Nanobody edits against an Ig-like domain from Dreissena polymorpha

The target is an Ig-like domain-containing protein from Dreissena polymorpha, and the sequence shown may be one domain of it.

Target: MAMLISELVTWVTVTPNLSILSVIEGAYVQFTCKTSPGVPATTVRWFKAEHKSGIPHMEFTDSSQFSIHTNISGTISSLQILPRRNDSGIAIYCKAMNNFTEVESQRRVGLNVLRTCKIVITNNTRKKCPSF
Starting nanobody, numbered sequentially along the chain: QVQLQESGGGLVQAGGSLRLSCAASGRTDYIKLMAWFRQTPGKEREFVAAIPWSDDRTLYADSVKGRLTISRGNAKNTVSLQMNVLKPDDTAVYYCAANVKNEETARFYWGQGTQVTVSS

In silico complex, binder last:
Amino acid sequence: MAMLISELVTWVTVTPNLSILSVIEGAYVQFTCKTSPGVPATTVRWFKAEHKSGIPHMEFTDSSQFSIHTNISGTISSLQILPRRNDSGIAIYCKAMNNFTEVESQRRVGLNVLRTCKIVITNNTRKKCPSF
Amino acid sequence: QVQLQESGGGLVQAGGSLRLSCAASGRTDYIKLMAWFRQTPGKEREFVAAIPWSDDRTLYADSVKGRLTISRGNAKNTVSLQMNVLKPDDTAVYYCAANVKNEETARFYWGQGTQVTVSS
Repeated sequence: MAMLISELVTWVTVTPNLSILSVIEGAYVQFTCKTSPGVPATTVRWFKAEHKSGIPHMEFTDSSQFSIHTNISGTISSLQILPRRNDSGIAIYCKAMNNFTEVESQRRVGLNVLRTCKIVITNNTRKKCPSF
Repeated sequence: QVQLQESGGGLVQAGGSLRLSCAASGRTDYIKLMAWFRQTPGKEREFVAAIPWSDDRTLYADSVKGRLTISRGNAKNTVSLQMNVLKPDDTAVYYCAANVKNEETARFYWGQGTQVTVSS
């Protein structure tokens, strides 16, 4: 059957709508992706890439990390991640997809993992934070 | 769903010490990390220290350089911030925060804050 001229997805929005998001290693962060309606119904897929170069690293495929809900108003998906120190410089984004269209979110959200020092309490001894 | 109550703020002379405490109540089983932030008038809230619930490792902002120490409190779901060698620049409202993660949400919950004032 040929494609019906109807509701192509025209926009995809990721929140937080920030070029750079500062995060704390070990604190969960949530991203939300919202799309305009589409026919056929679209799904949302989540990706990470190098922020500066844009080179894609991978797709998030672990269904425990995100949810997808679709209705007549469009599709909404939430992604939860736990930042690690080496996630600094990575960007998060989403795409709305079906057999006919692929639309990327309005931006990619870069991560800035805040510089911290780690102190391990061993035998009730506390070590001084080193210089960064 | 999580409520946080700070205590221990007040006025202290420069060079002195102060110990802040924060108790979490409500749906505390989803807390993944607790933290302290501070804010001076006209500025954004600044990260100070954090302690993940599943880890012995504490995290500190560069700006506190070993003068401030976060630890688990004596009571369950309690954290403390030991503040030593206080400077007038440490004057701020100190906020306790809890990072909560369940299937539907991942966000920080915040206390109402406690004022710390360091006089010269």

Every structure and every binding outcome described here was computed, not measured, and any of them may be wrong.

1. The first design carried two CDR3 edits, E103->Y + T105->Q. In the starting nanobody, which served as the first reference, E103 only grazed the target's Q80, while T105 gave Q80 a hydrogen bond from its backbone. With E103->Y + T105->Q in place, the binder was predicted to underperform the reference. Y103 still made only slight contact with Q80, and Q105 brushed Q30 and Q80 without the backbone hydrogen bond. Over in CDR2, T58 lost its backbone pairing with the target's I119, and L59 lost its contact with K118. The missing hydrogen bonds probably account for much of the drop, though the pair can't be split into separate contributions. The starting nanobody stayed the reference.

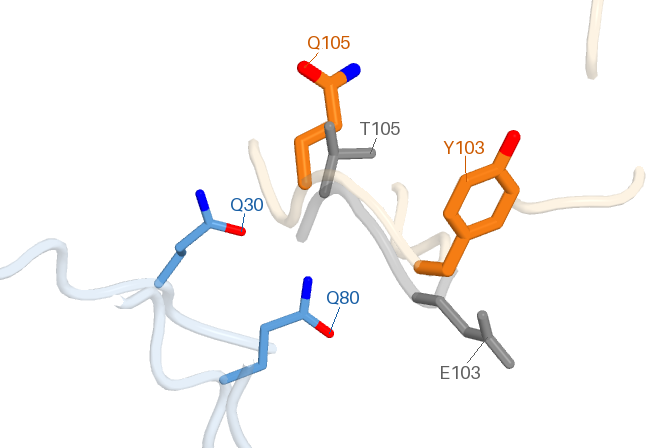
Close-up of E103->Y + T105->Q near target residues Q30 and Q80, with the old side chains gray, the new ones orange and the target blue. The close-ups each come from a single predicted structure, whose polar contacts are dashed; a bond that most other predictions lack is treated as absent in the text.

2. Next came T58->E + N99->M, one edit in CDR2 and one in CDR3. T58 was paired backbone to backbone with I119, and its side chain also hydrogen-bonded to I119's backbone. N99 sat against A27 and used its side chain to hydrogen-bond to the backbone of Y28. Here's my read on T58->E + N99->M: probably a large loss in predicted affinity. The model settled on no reliable placement for this design, so there are no new contacts to compare. One likely factor is that methionine can't replace the hydrogen bond made by asparagine's side chain, but the glutamate may matter as much. The reference was unchanged.

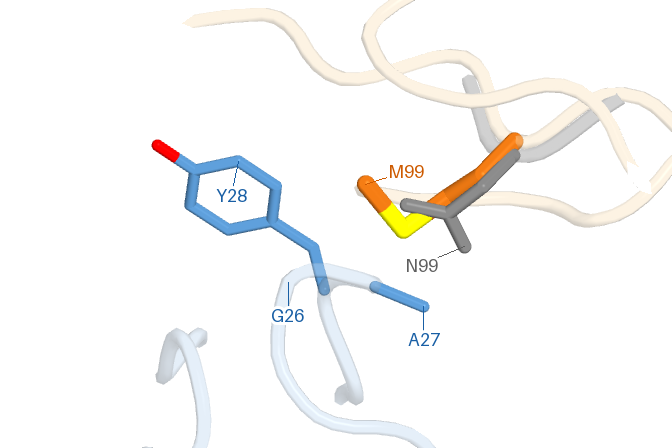
Close-up of N99->M, laid onto the earlier design's pose, near target residues G26, A27 and Y28.

3. This design paired E103->P + A106->S, both in CDR3. E103 was the residue grazing Q80. A106 did more: it lay against Y28 and Q80, and its backbone hydrogen-bonded to Q30. Under E103->P + A106->S, the predicted affinity of this binder moved sharply downward. Again the model gave no trustworthy pose. Proline stiffens a backbone, and this loop relies on its backbone for several hydrogen bonds, so the proline is a reasonable suspect. The serine was never tested apart from it, and the starting nanobody remained the reference.

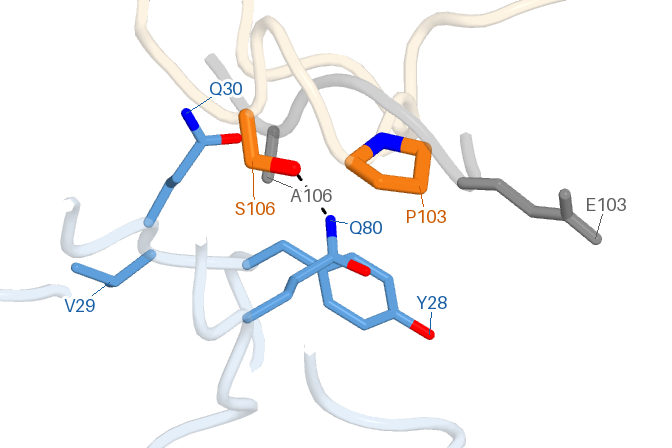
Close-up of E103->P + A106->S near target residues Y28, V29, Q30 and Q80.

4. The fourth design joined R57->N in CDR2 to N99->R in CDR3. R57 sat close to the target's K118, positive charge facing positive charge. N99 had the contacts already described, with A27 and the backbone of Y28. Engineered into the reference, the R57->N + N99->R pair was predicted to loosen binding to the target by a wide margin. No dependable pose came out, so the contacts can't say which edit did the harm. Arginine is much larger than asparagine and carries a charge, which may not suit the spot beside A27. The reference stood.

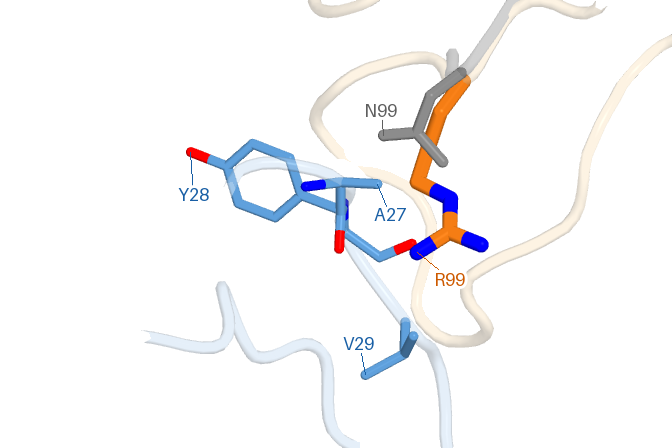
Close-up of N99->R, laid onto the earlier design's pose, near target residues A27, Y28 and V29.

5. Here R57->V was tried alone, replacing the arginine that faced K118 with a small, uncharged, greasy side chain. With R57->V in place, the binder was predicted to outperform the reference. V57 rested against the target's V120, and the neighboring D56 gained a backbone-to-backbone hydrogen bond with I121. The likely reason is simple: a repulsion between like charges was gone, and a hydrophobic contact had taken its place. This design became the new reference.

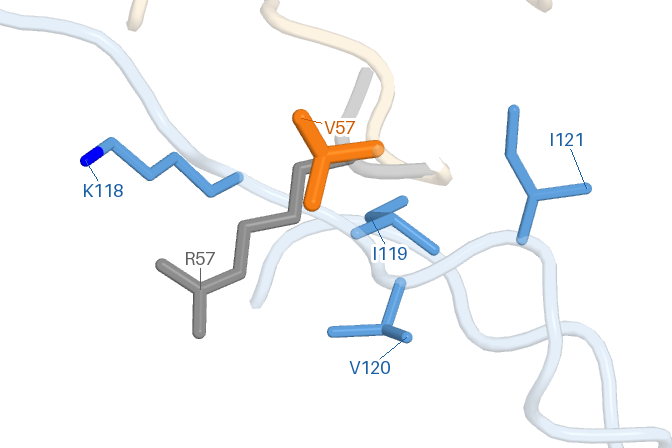
Close-up of R57->V near target residues K118, I119, V120 and I121.

6. On that new reference, K101->L was tested in CDR3. K101 lay along the target's Y28 and hydrogen-bonded to Q80. Here's my read on K101->L: probably a large loss in predicted affinity. L101 still covered Y28 and also touched Q80, so contact area alone doesn't explain the result. What leucine can't supply is the side-chain hydrogen bond, and its loss is the probable cause. The R57->V design remained the reference.

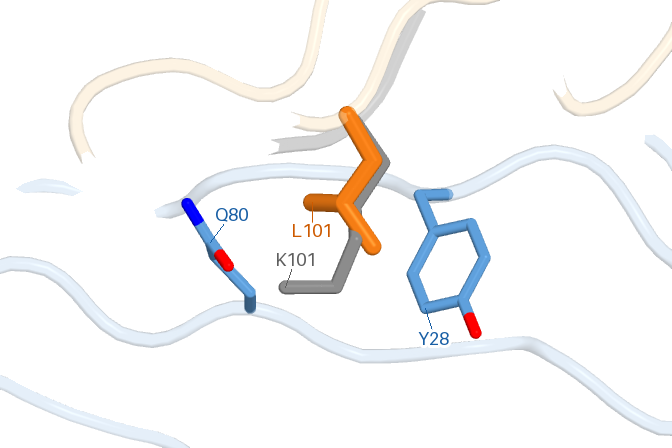
Close-up of K101->L near target residues Y28 and Q80.

7. This design combined V57->Y in CDR2 with E103->S in CDR3. V57 was resting on V120, and in this reference E103 made a backbone hydrogen bond to Q80. Under V57->Y + E103->S, the predicted affinity of this binder moved upward. Y57 reached both K118 and V120. S103 merely skimmed Q80, its backbone hydrogen bond gone. Elsewhere, L33 added contact with G26, and L59 added contact with E25. Tyrosine's larger aromatic surface probably helped, but the serine came along with it and can't be given or denied a share. The new reference therefore carried Y57 and S103.

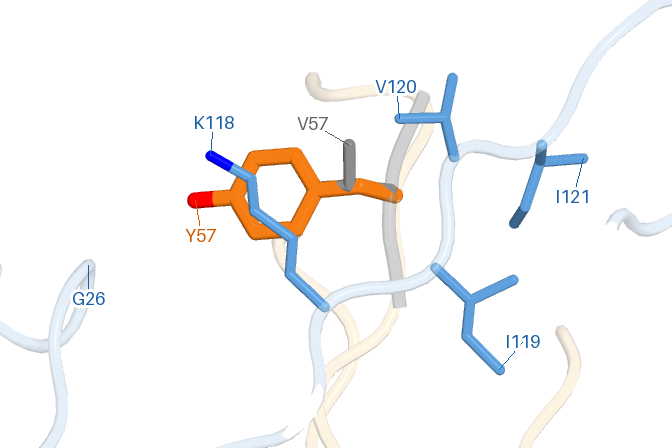
Close-up of V57->Y near target residues G26, K118, I119, V120 and I121.

8. Two positions changed together in T58->W + K101->V. In the reference, T58 held a backbone-to-backbone hydrogen bond with I119, while K101 lay on Y28 and hydrogen-bonded to Q80. Engineered into the reference, the T58->W + K101->V pair was predicted to loosen binding to the target. W58 kept the backbone pairing and added contacts with I119 and I121. V101 kept only Y28, and D56 lost its backbone hydrogen bond with I121. The extra tryptophan surface apparently didn't make up for the lost hydrogen bonds. The reference did not change.

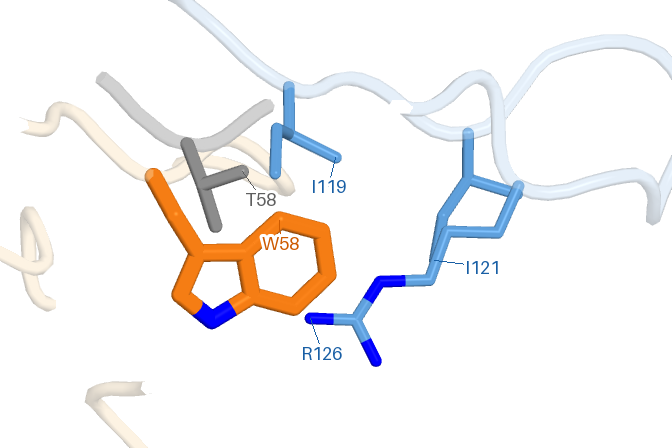
Close-up of T58->W near target residues I119, I121 and R126.

9. Y57->K put a positive charge back at position 57, where the tyrosine had been covering K118 and V120. With Y57->K in place, the binder was predicted to underperform the reference. K57 found no lasting contact on the target. L33 also lost G26, L59 lost E25, and D56 lost its hydrogen bond with I121. A lysine close to the target's K118 is probably repelled by it, and it lacks tyrosine's aromatic surface. The Y57 design stayed the reference.

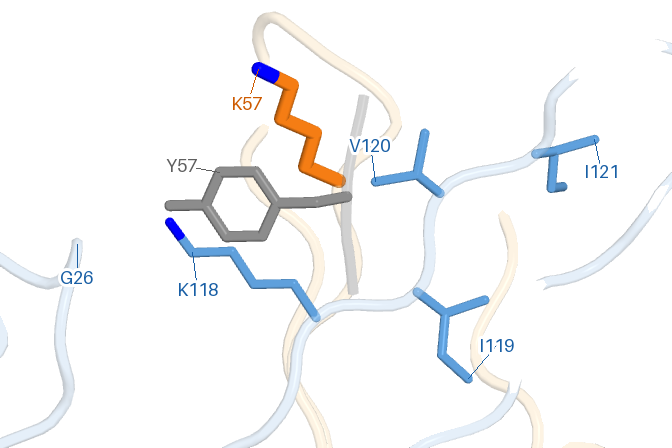
Close-up of Y57->K near target residues G26, K118, I119, V120 and I121.

10. Y57->M tested a flexible, uncharged side chain in place of the same tyrosine and its contacts with K118 and V120. Here's my read on Y57->M: probably a large loss in predicted affinity. The model could not place this design reliably. Methionine is hydrophobic, as was the valine that had done well here in an earlier reference, so greasiness alone can't predict the result, and the contacts leave it unexplained. The reference held.

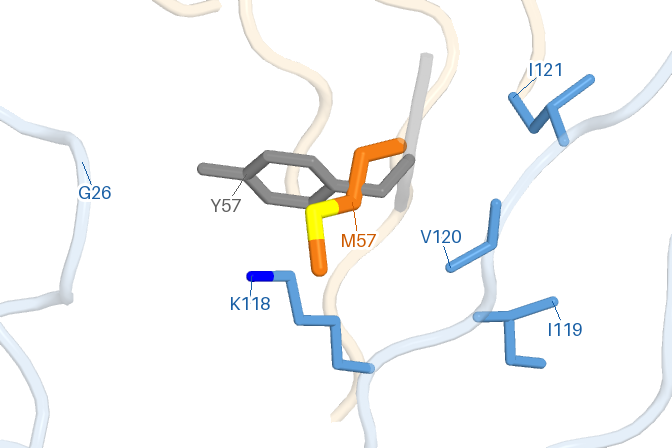
Close-up of Y57->M, laid onto the earlier design's pose, near target residues G26, K118, I119, V120 and I121.

11. The same methionine returned alongside a CDR1 edit, as L33->R + Y57->M. L33 was nestled against the target's G26 and A27, and Y57 covered K118 and V120. Under L33->R + Y57->M, the predicted affinity of this binder moved steeply downward. There was again no reliable pose. Since Y57->M alone had already been predicted to do great harm, this design says little about the arginine. The reference was kept.

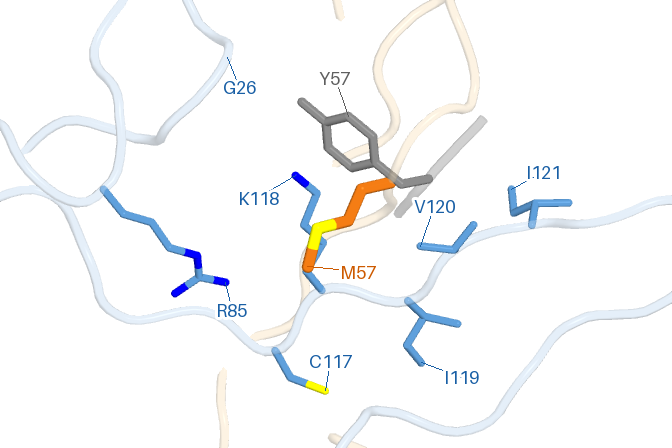
Close-up of Y57->M, laid onto the earlier design's pose, near target residues G26, R85, C117, K118, I119, V120 and I121.

12. Two phenylalanines went in together here, L33->F + N102->F. L33 held its place on G26 and A27, while N102, in CDR3, used its backbone to hydrogen-bond to Q80. Engineered into the reference, the L33->F + N102->F pair was predicted to loosen binding to the target severely. The pose could not be trusted. Phenylalanine is bulkier than either residue it replaced, so crowding is possible, but neither edit can be singled out. The reference was untouched.

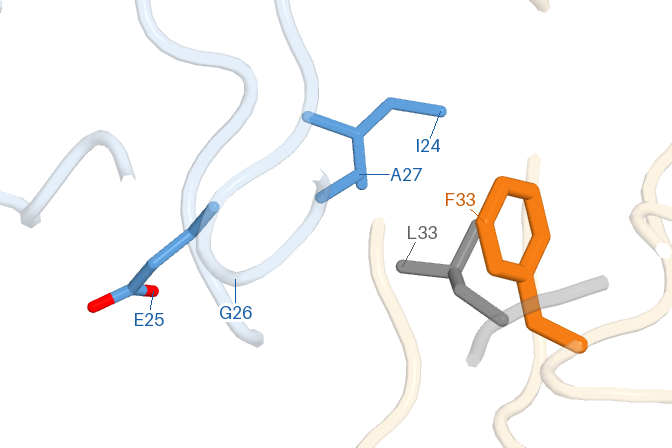
Close-up of L33->F near target residues I24, E25, G26 and A27.

13. K101->L was tried again, now on the reference with Y57 and S103. The lysine's role was the same as before, contact with Y28 and a hydrogen bond to Q80. With K101->L in place, the binder was predicted to underperform the reference, though less drastically than in the earlier background. L101 once more touched Y28 and Q80 without the hydrogen bond. Losing that polar link remains the likeliest explanation. The reference kept its lysine.

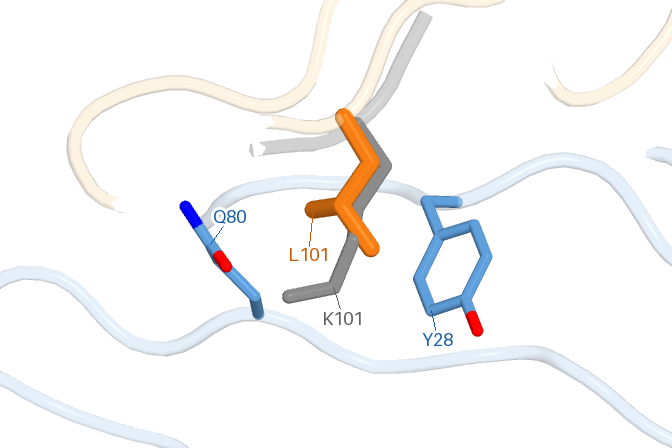
Close-up of K101->L near target residues Y28 and Q80.

14. L33->G stripped away the CDR1 side chain that lay on G26 and A27. Here's my read on L33->G: probably a loss in predicted affinity. G33 had no steady contact with the target. Glycine has no side chain to fill the space, so the lost hydrophobic contact is the probable reason. L33 stayed in the reference.

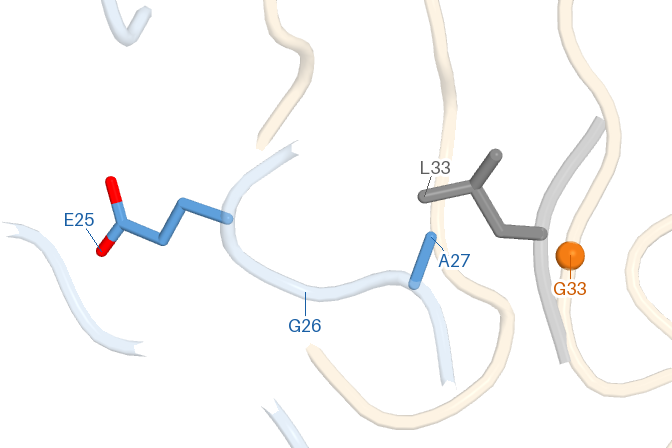
Close-up of L33->G near target residues E25, G26 and A27.

15. D56->E lengthened an acidic CDR2 side chain by one carbon. D56's listed contact was a backbone-to-backbone hydrogen bond with I121. Under D56->E, the predicted affinity of this binder barely moved, if at all. E56 kept the hydrogen bond, and F108 picked up a contact with I24. With the backbone doing the work, a similar side chain probably changes little. The reference was retained.

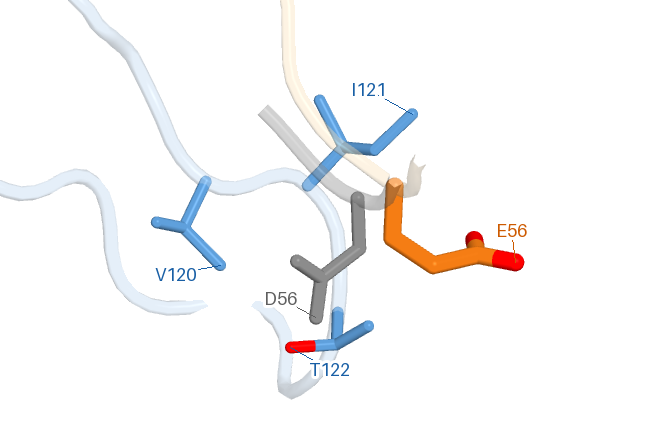
Close-up of D56->E near target residues V120, I121 and T122.

16. D56->G then removed that side chain, and its charge, altogether. The bond at stake was the same backbone link to I121. Engineered into the reference, the D56->G mutation was predicted to roughly preserve binding to the target. G56 kept the link, and D62 gained a contact with F132. This supports the idea that position 56 contributes mainly through its backbone. The reference again stayed as it was.

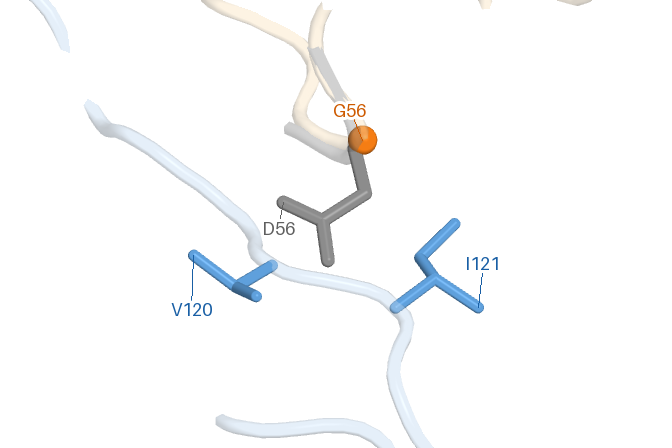
Close-up of D56->G near target residues V120 and I121.

17. Y57->R restored the arginine of the starting nanobody, replacing the tyrosine that lay on K118 and V120. With Y57->R in place, the binder was predicted to fall far short of the reference. R57 formed a salt bridge with E25, hydrogen-bonded to the backbone of T116, and touched T116, C117 and K118. It also sat close to R85, a like charge. F37 lost I24, F47 lost L114, and D56 lost its bond with I121. The new salt bridge evidently didn't offset the unfavorable charge and the lost contacts. The reference kept Y57.

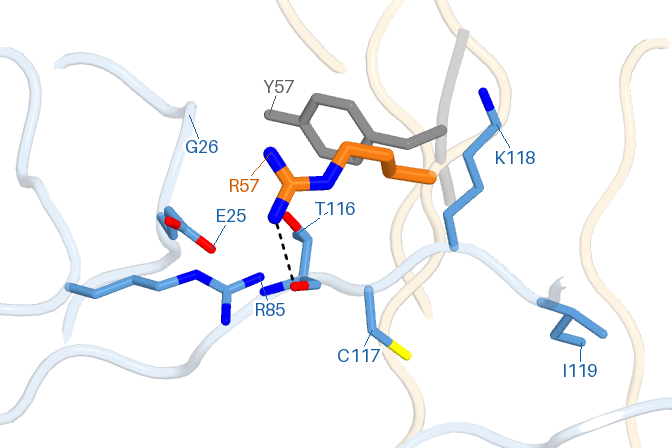
Close-up of Y57->R near target residues E25, G26, R85, T116, C117, K118 and I119.

18. K32->Y + L33->M changed two neighbors in CDR1. K32 lay on the target's Y28, and L33 on G26 and A27. Here's my read on K32->Y + L33->M: probably a large loss in predicted affinity. Y32 touched Y28 and L82, and M33 kept both of its predecessor's contacts; the one listed loss was L59's contact with E25. That seems too little to explain so large a drop, and the pair can't be separated. The reference did not change.

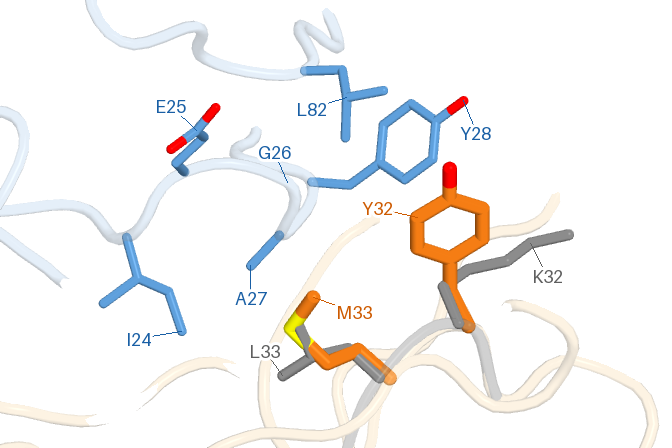
Close-up of K32->Y + L33->M near target residues I24, E25, G26, A27, Y28 and L82.

The best design overall was therefore the one with Y57 and S103, predicted to bind far better than the starting nanobody.

Final design: QVQLQESGGGLVQAGGSLRLSCAASGRTDYIKLMAWFRQTPGKEREFVAAIPWSDDYTLYADSVKGRLTISRGNAKNTVSLQMNVLKPDDTAVYYCAANVKNSETARFYWGQGTQVTVSS

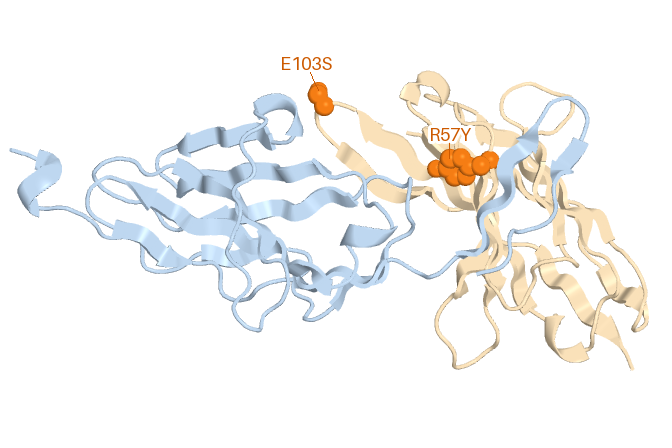
The whole final complex, with the target pale blue, the binder pale orange, and the side chains that differ from the start shown as orange spheres.

What this target wants from a binder, as far as the predictions go, is a close fit along two surfaces. One is the strand from C117 to I121, which CDR2 covers. Position 57 matters most there: the predictions favor an uncharged side chain that can lie on K118 and V120, with tyrosine the best found and valine better than the original arginine. Lysine and arginine both fared worse than tyrosine, and methionine's failure warns that being uncharged isn't enough. Position 56 tolerated aspartate, glutamate and glycine, so its backbone bond to I121 matters more than its side chain. T58 also pairs through its backbone, but its replacements were tested only in company.

The other surface runs from G26 to Q30 and across to Q80. Position 33 favors leucine against G26 and A27; glycine alone was worse, while arginine, phenylalanine and methionine appeared only in losing pairs. Position 101 favors a side chain that can both cover Y28 and hydrogen-bond to Q80, as lysine does, and leucine fell short twice. N99, N102, T105 and A106 supply further hydrogen bonds, and are best left alone until each is tested singly. The serine at 103 remains unproven on its own. Above all, the predictions advise against placing positive charge beside K118, or trading a hydrogen bond for more greasy surface.